The target is a bacterial anti-sigma factor antagonist.

Target sequence: MSSTVSVLQPSGILDSTKVESFRQQVEEALAAGADIVLVDLQDISFIDSSGLGALVVVLKKVRAVDRRMYICSVNDQVRMLFELTSMDQVFSVLADRAEFEAKVLNAAE

Starting nanobody, numbered sequentially along its chain: QVQLQESGGGLVQPGGSLRLSCAASGFYGEILYESWVRQAPGEGREWVSFIVISTGKTRYADSVKGRFTIARDNVKNTLYLLMDSLKSDDTAVYYCAKFVRISAGIEKSYWGQGTQVTVSS

Predicted structure:
């Protein structure tokens, strides 16, 4: 019927100063029973290598407990970062929350 | 040890111009793209511009588009930010950042120490 979704919406720049807080928020979401973690990047303007590493680490953590993670609302800097590192082939990226709802939440059984 | 040093900041009147420079030393690896990021007093960091080294592609935040130009000197390996039509809202510490491929599949970002730009109005 429904999956428990936790939405994380970091803001500004995802860099080394935000990595530990971001990881902790994901861990708390999983501990609270989230089946799906949605990382909404609409308020992120820039991600550096530490931020990219944090996204990879949390993806691995979510998958390790058989849950799913999606990323949405990627801007041009983040898209270029993913393409340059081939992470566009690793992350499940959706255009925005509306696409997440249509393709993930409202998908037929 | 990689060191990035910004310079060229200062006090300027609204409508004025500045050129920021970012010099790098101790680098090894392939620079993939370079960026300018700024932080106004009491605020978080805000992305300003980037340039992709292999293609020369540039992008700018909407707040600076048409006023700022990112450029680099490939011989000196120096990054520049040419700032025109400066406004009080541009007052911030400006940082350069370089995204570097150290080896296959290993990338690291390096950040400079920042240079202060103050636009008095």
């Amino acid at each position: 019927m429904s999956s428990t979704v936790s939405v994380l919406q970091p803001s500004g720049i995802l860099d080394s100063t935000k990595v530990e807080s971001f990881r902790q928020q994901v861990e708390e979401a999983l501990a609270a029973g989230a089946d799906i973690v949605l990382v909404d990047l609409q308020d992120i303007s820039f991600i550096d290598s530490s931020g990219l590493g944090a996204l990879v680490v949390v993806l691995k953590k979510v998958r390790a407990v058989d849950r799913r993670m999606y990323i949405c609302s990627v801007n041009d800097q983040v898209r270029m970062l993913f393409e340059l590192t081939s992470m566009d082939q690793v992350f499940s990226v959706l255009a925005d929350r509306a696409e997440f709802e249509a393709k993930v939440l409202n998908a037929a059984e | 040890q990689v060191q990035l040093q910004e310079s060229g900041g200062g006090l300027v009147q609204p409508g004025g111009s500045l050129r920021l420079s970012c010099a790098a030393s101790g680098f090894y690896g392939e620079i993939l793209y370079e960026s300018w990021v700024r932080q106004a007093p009491g605020e978080g960091r805000e992305w300003v511009s980037f340039i992709v080294i292999s293609t020369g592609k540039t992008r700018y935040a909407d707040s600076v588009k048409g006023r700022f130009t990112i450029a680099r000197d490939n011989v000196k390996n120096t990054l520049y930010l040419l700032m025109d039509s400066l406004k009080s809202d541009d007052t911030a510490v400006y940082y350069c950042a370089k995204f570097v491929r150290i080896s296959a599949g290993i990338e690291k970002s390096y950040w400079g120490q920042g240079t202060q730009v103050t636009v008095s109005s």

Every structure and every effect on binding described here is a computed prediction, and none has been measured.

## Design 1: K57Y and S109Y

The binder's Lys57, in CDR2, has no steady partner on the target. Its Ser109, in CDR3, lies against target Asp48 and Ser49 and hydrogen-bonds to the latter's backbone and side chain. Would you expect K57Y with S109Y to loosen the binder's hold?

Result: Yes, the predicted hold is far looser, and the starting design remains the running best. No reliable bound arrangement emerges. Tyrosine may be too bulky at 109, but this pair alone cannot tell us which substitution is responsible.

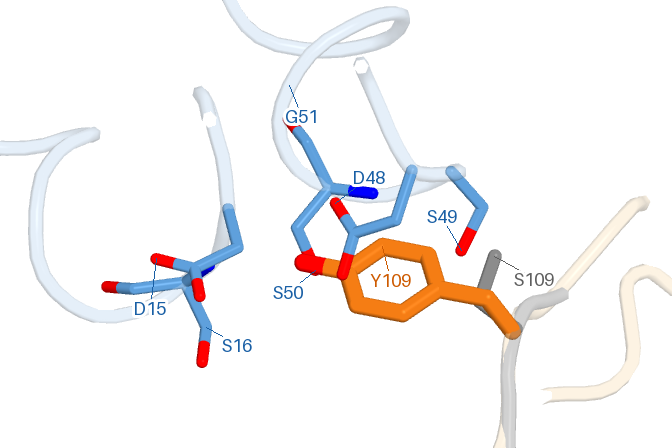
S109Y overlaid on the earlier pose near target Asp48 and Ser49, with the old side chain gray, the new one orange and target residues blue. In every panel, a dashed line is a polar contact in that particular model; only those that persist from model to model count as bonds in the text.

## Design 2: F99T

Phe99, in CDR3, rests against target Ser49, Leu81 and Thr85. Compared with the running best, does F99T improve binding?

Result: No, predicted binding declines sharply. The binder can no longer be placed with confidence. Threonine probably cannot cover the helical surface that the large, nonpolar ring spans.

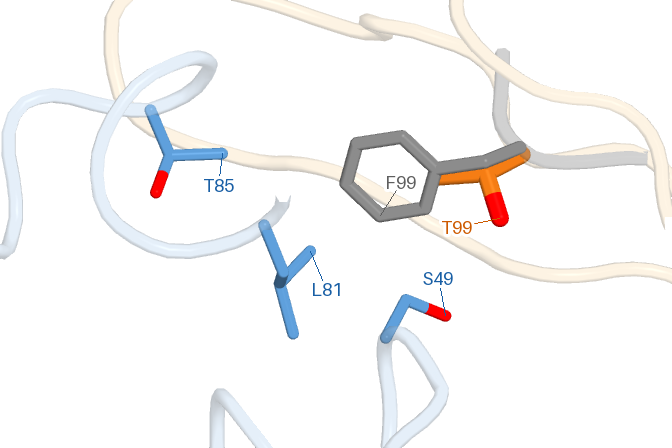
F99T overlaid on the earlier pose, with target Ser49, Leu81 and Thr85.

## Design 3: R59K

Arg59, in CDR2, forms a salt bridge with target Asp76. Does R59K disrupt the association?

Result: No, the computed association is essentially unaffected, and the running best keeps arginine. Lysine makes the same salt bridge, suggesting that either positively charged group can serve this aspartate.

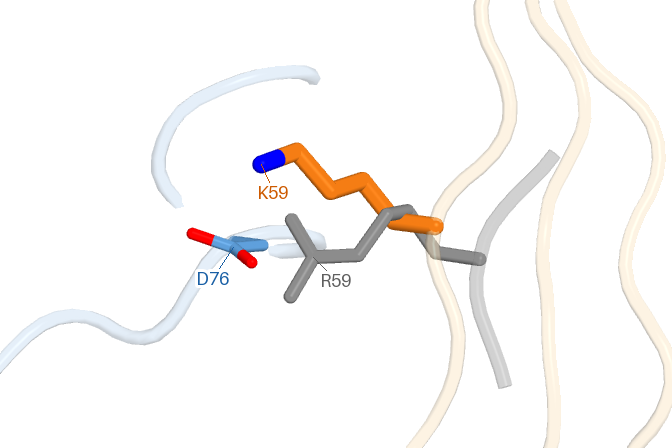
R59K beside target Asp76.

## Design 4: F50I

Phe50, also in CDR2, leans on target Gln77. Is F50I bad news for binding?

Result: Yes, predicted binding suffers badly. There is no dependable pose from which to read new contacts. Branched isoleucine may fit this spot less well than a flat ring, though the cause remains uncertain.

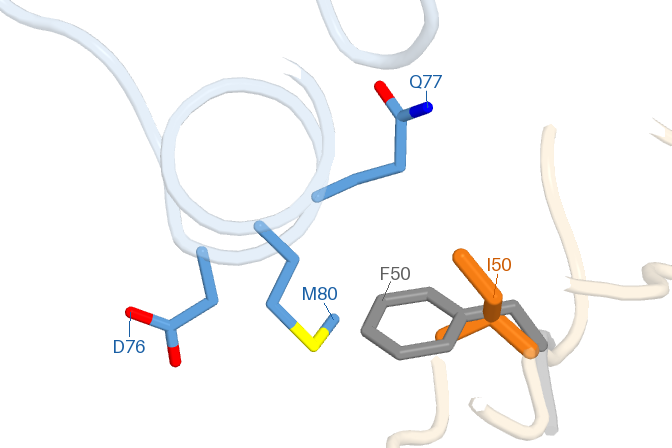
F50I with target Asp76, Gln77 and Met80.

## Design 5: S109K

The binder's Ser109 hydrogen-bonds to target Ser49 and sits beside the negatively charged Asp48. Would you expect S109K, which brings a positive charge, to loosen the hold?

Result: Yes, the modelled hold loosens greatly. The complex has no convincing arrangement. Any attraction to target Asp48 is probably outweighed by the difficulty of fitting a long side chain where the two backbones come close.

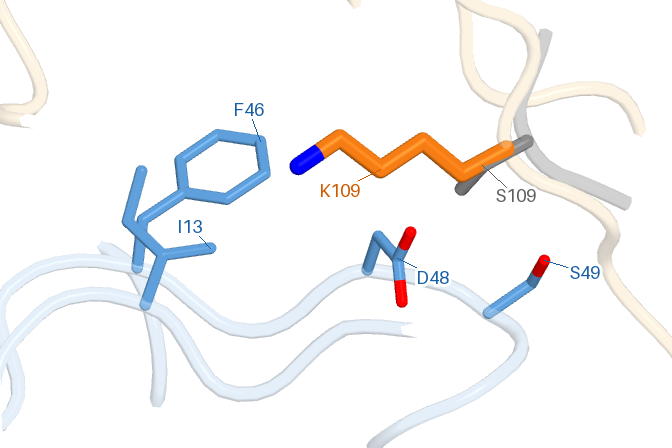
S109K overlaid on the earlier pose, with target Ile13, Phe46, Asp48 and Ser49.

## Design 6: K57Y

Now consider K57Y alone, replacing the CDR2 lysine that makes no lasting contact. Does this version bind better than the running best?

Result: No, predicted binding is on a par, so lysine stays. Tyrosine finds no steady partner either. Elsewhere, binder Trp111 gains contact with target Ile13, while binder Tyr33 loses its hydrogen bond to the backbone of target Ile47. This points to S109Y as the damaging substitution in design 1.

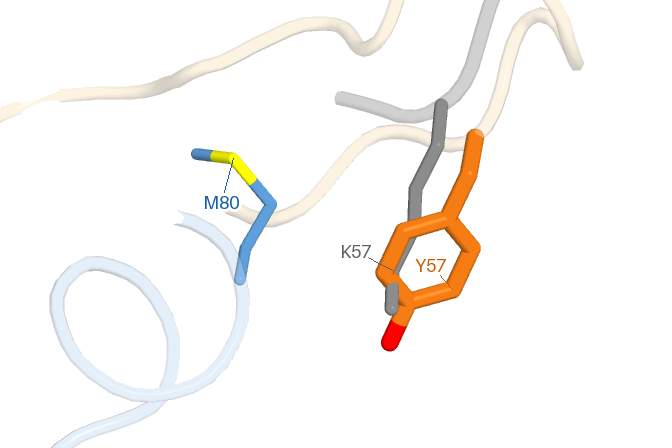
K57Y with target Met80.

## Design 7: S35V

Ser35, in CDR1, touches Phe46, an aromatic residue on a target loop. Does the more hydrophobic S35V disrupt the association?

Result: Yes, association is predicted to weaken. Valine still meets Phe46, and binder Arg45 gains a backbone hydrogen bond to target Ser45. However, binder Val37 parts from target Ile13, and binder Trp111 loses both its packing and its hydrogen bond with target Asp48. The added bulk may shift these neighbours out of place.

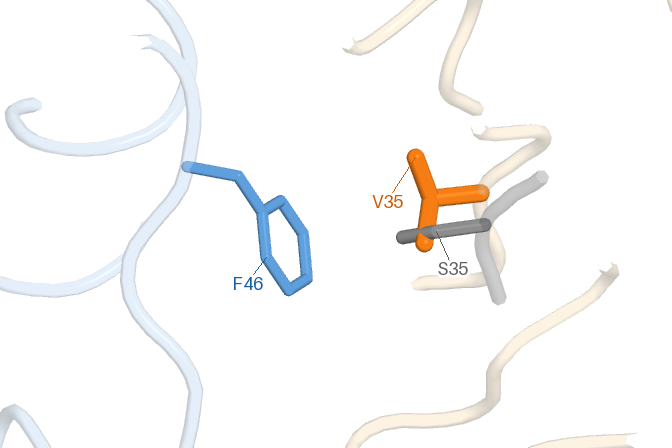
S35V beside target Phe46.

## Design 8: A97V

Ala97, at the base of CDR3, makes no consistent contact with the target. Is A97V bad news for binding?

Result: No, it is good news: predicted binding rises, and this design becomes the running best. Val97 reaches target Phe46, which also gains binder Val37 as a partner while losing Trp111. The extra methyl groups seem to fill space beside the ring that alanine leaves empty.

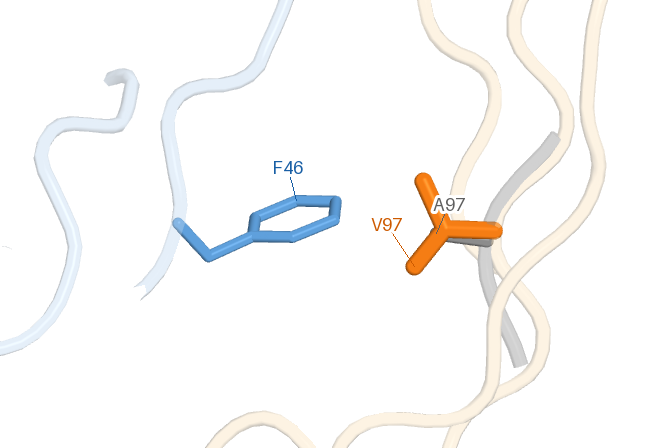
A97V beside target Phe46.

## Design 9: Y33W and R101E

Tyr33, in CDR1, touches target Phe46 and Met80 and hydrogen-bonds to Gln77. Arg101, in CDR3, hydrogen-bonds to the backbone of target Leu84. Would you expect Y33W with R101E to loosen the hold?

Result: Yes, the computed hold is much looser. Trp33 keeps the packing but lacks the bond to Gln77, and Glu101 has no stable contact. Tryptophan may crowd its site, and glutamate cannot donate a hydrogen bond as arginine does. Either substitution, or both, could be responsible.

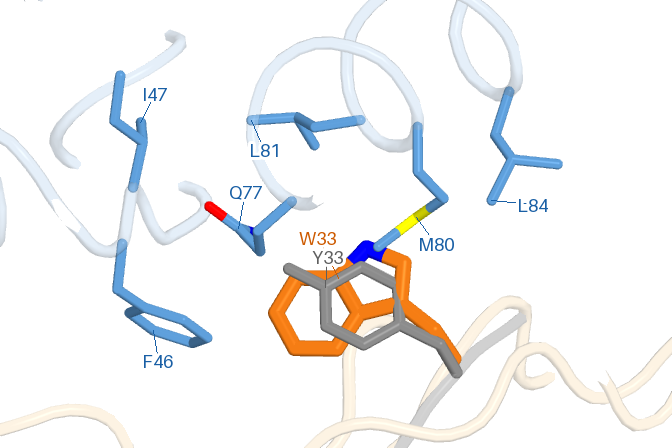
Y33W among target residues including Phe46, Gln77 and Met80.

## Design 10: S109T

The binder's Ser109 still nestles against target Asp48 and Ser49, hydrogen-bonding to the latter. Does S109T, which adds just a methyl group, improve on the running best?

Result: No, predicted binding declines. Threonine preserves the hydrogen bonds but loses the packing against Ser49, and binder Trp111 no longer lies against target Asp48. Even one methyl group appears to disturb the fit.

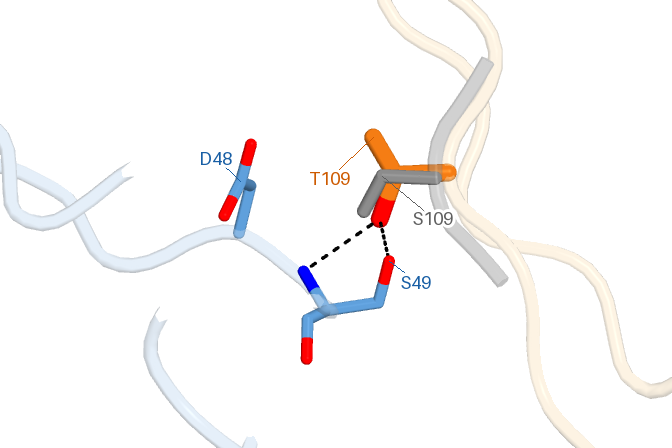
S109T with target Asp48 and Ser49.

## Design 11: R101I

The binder's Arg101 offers a hydrogen bond to the backbone of target Leu84. Does R101I disrupt the association?

Result: Yes, the modelled association is weaker. Ile101 makes no steady contact, and binder Glu107 loses touch with target Thr85. Like glutamate, isoleucine has no side-chain donor for the backbone carbonyl, which plausibly contributes to the loss.

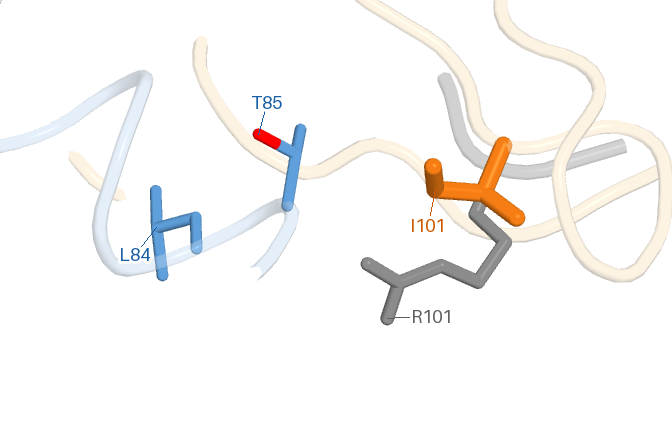
R101I with target Leu84 and Thr85.

## Design 12: E107N

Glu107, in CDR3, rests on target Thr85. Is the shorter, uncharged side chain of E107N bad news for binding?

Result: No, predicted binding rises, and E107N joins A97V in the running best. Asn107 only grazes target Ser49, Leu52 and Thr85, but binder Val52 now reaches target Leu84, and binder Phe99 reaches target Asp48. Shedding length or charge may let the surrounding surface settle closer, since asparagine's own contacts hardly explain the gain.

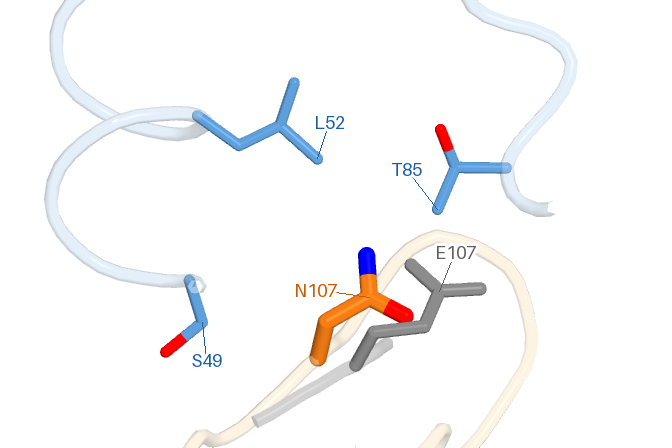
E107N with target Ser49, Leu52 and Thr85.

## Design 13: Y33A and S54T

In the running best, binder Tyr33 touches target Phe46 and Met80 and hydrogen-bonds to Gln77 and the Ile47 backbone. Ser54, in CDR2, has no regular partner. Would you expect Y33A with S54T to loosen the hold?

Result: No, the predicted hold tightens, and both substitutions enter the running best. Ala33 touches only Met80, and Thr54 makes no steady contact. The contacts gained elsewhere in design 12 disappear, as does that between binder Val37 and target Ile13. These losses do not explain the improvement. A smaller residue at 33 might relieve crowding, but neither substitution can be credited alone.

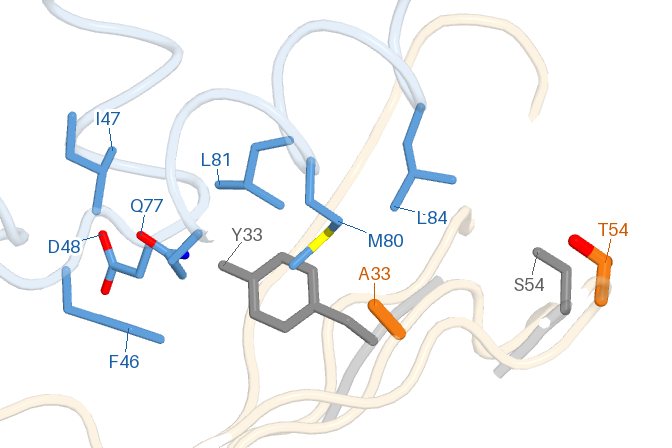
Y33A and S54T with target residues including Phe46, Ile47, Gln77 and Met80.

## Design 14: V97W

The binder's Val97 sits against target Phe46. Compared with the running best, does the larger aromatic surface of V97W improve binding?

Result: No, computed binding declines. Trp97 touches target Phe46 and Asp48, and binder Phe99 gains target Leu84. Yet binder Trp47, Arg59 and Ser109 lose their packing against target Ser45, Asp76 and Asp48, respectively. The site seems to suit a medium side chain, with alanine too small and tryptophan too large.

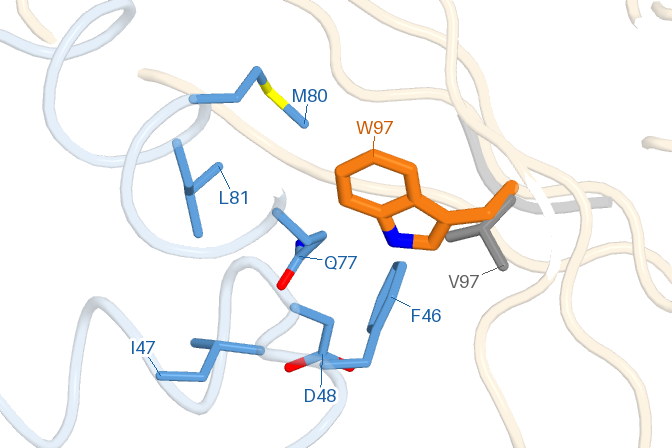
V97W among target residues including Phe46 and Asp48.

## Design 15: S109E

The binder's Ser109 lies against target Asp48 and Ser49, with hydrogen bonds to Ser49 that involve both backbones. Does S109E disrupt the association?

Result: Yes, the predicted association is severely disrupted. Glu109 touches both residues and bonds to Ser49, but no longer through its own backbone. Despite some new contacts elsewhere, binder Arg59 loses its salt bridge to target Asp76, and binder Ser35 and Trp47 part from target Phe46 and Ser45, respectively. A longer side chain, with a negative charge beside Asp48, probably unsettles the wider interface.

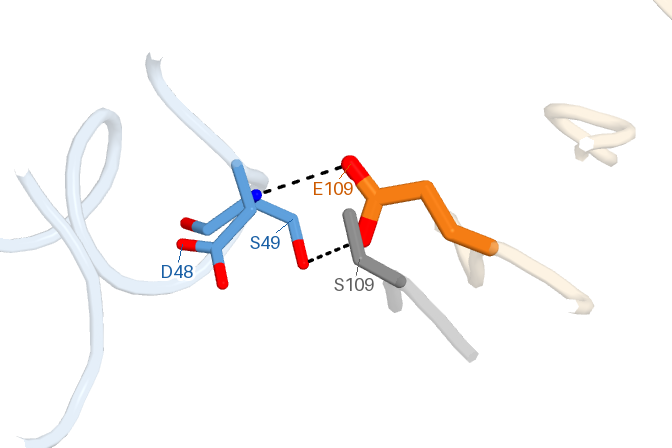
S109E with target Asp48 and Ser49.

## Design 16: S109T in a new setting

Since design 10, the running best has acquired E107N, Y33A and S54T, while its Ser109 still meets target Asp48 and Ser49. Is S109T bad news here?

Result: Yes, predicted binding suffers heavily. Threonine again hydrogen-bonds to Ser49 without packing against it, and this time binder Trp111 loses its hydrogen bond to target Asp48. Keeping a hydroxyl is apparently not enough without serine's small size.

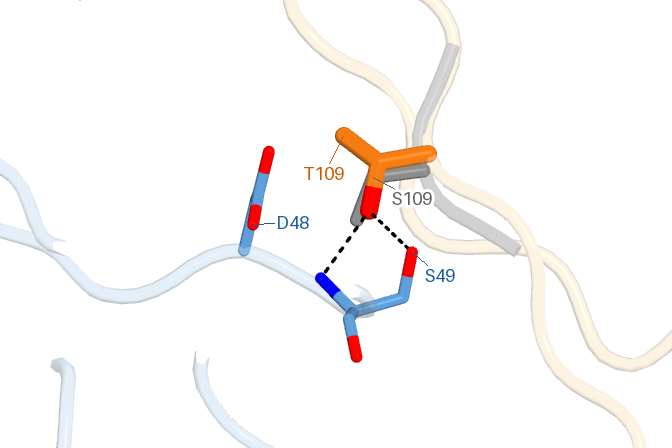
S109T beside target Asp48 and Ser49.

## Design 17: L32R and F50T

Leu32, in CDR1, touches target Leu84, while binder Phe50 now spans target Asp76, Gln77 and Met80. Would you expect L32R with F50T to loosen the hold?

Result: No, the modelled hold is about the same, and the running best stands. Arg32 still meets Leu84, perhaps through its nonpolar stem. Thr50 merely brushes Gln77 and Met80, and binder Ala33 loses target Met80. The contacts do not explain why this is tolerated when F50I is so costly; the replacement, the accompanying substitution and the background all differ.

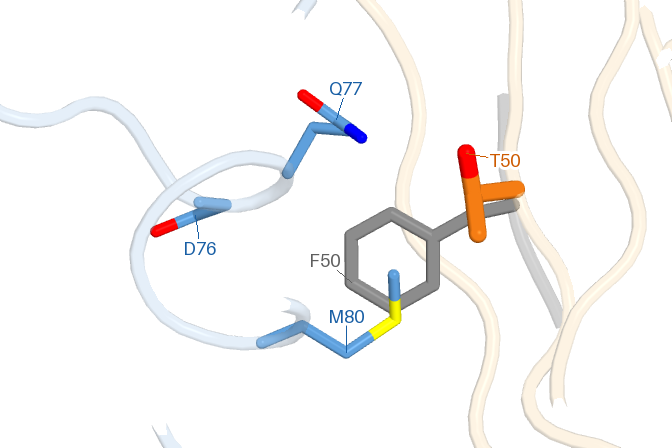
F50T with target Asp76, Gln77 and Met80.

## What this target wants from a binder

The best overall is design 13, which carries Y33A, S54T, A97V and E107N. Its interface is confidently modelled, and it is predicted to bind far better than the start.

Final sequence: QVQLQESGGGLVQPGGSLRLSCAASGFYGEILAESWVRQAPGEGREWVSFIVITTGKTRYADSVKGRFTIARDNVKNTLYLLMDSLKSDDTAVYYCVKFVRISAGINKSYWGQGTQVTVSS

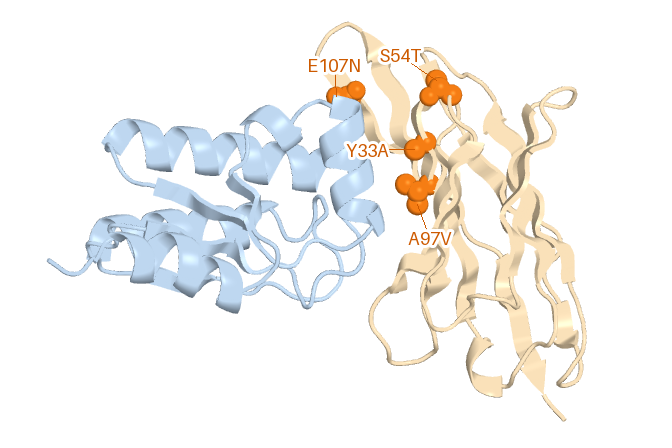
The whole final complex, with the target pale blue, the binder pale orange and the side chains that differ from the start as orange spheres.

The predictions favor a binder that fits closely around target Phe46, Asp48 and Ser49. Binder Ser35, Val37, Trp47, Val97 and Trp111 surround the Phe46 ring, with a small residue preferred at 35 and a medium hydrophobic one at 97. Trp111 also hydrogen-bonds to target Asp48. At binder position 109, serine bonds to target Ser49 and outperforms every replacement tried.

Along the target's helical surface from Asp76 to Thr85, the predictions favor the binder's large, nonpolar Phe99 and accept arginine or lysine at 59. Arginine is preferred at 101, although its hydrogen bond is not among the final design's steady contacts. Neutral asparagine is favored over glutamate at 107, and alanine does well at 33 when paired with Thr54. The ring at 50 is dispensable in at least one setting.

The changes to avoid in the binder, on these predictions, are anything larger than serine at 109, valine at 35, tryptophan at 97, threonine at 99, and isoleucine at 50 or 101. A side chain that keeps or adds contacts of its own can still cost its neighbours theirs.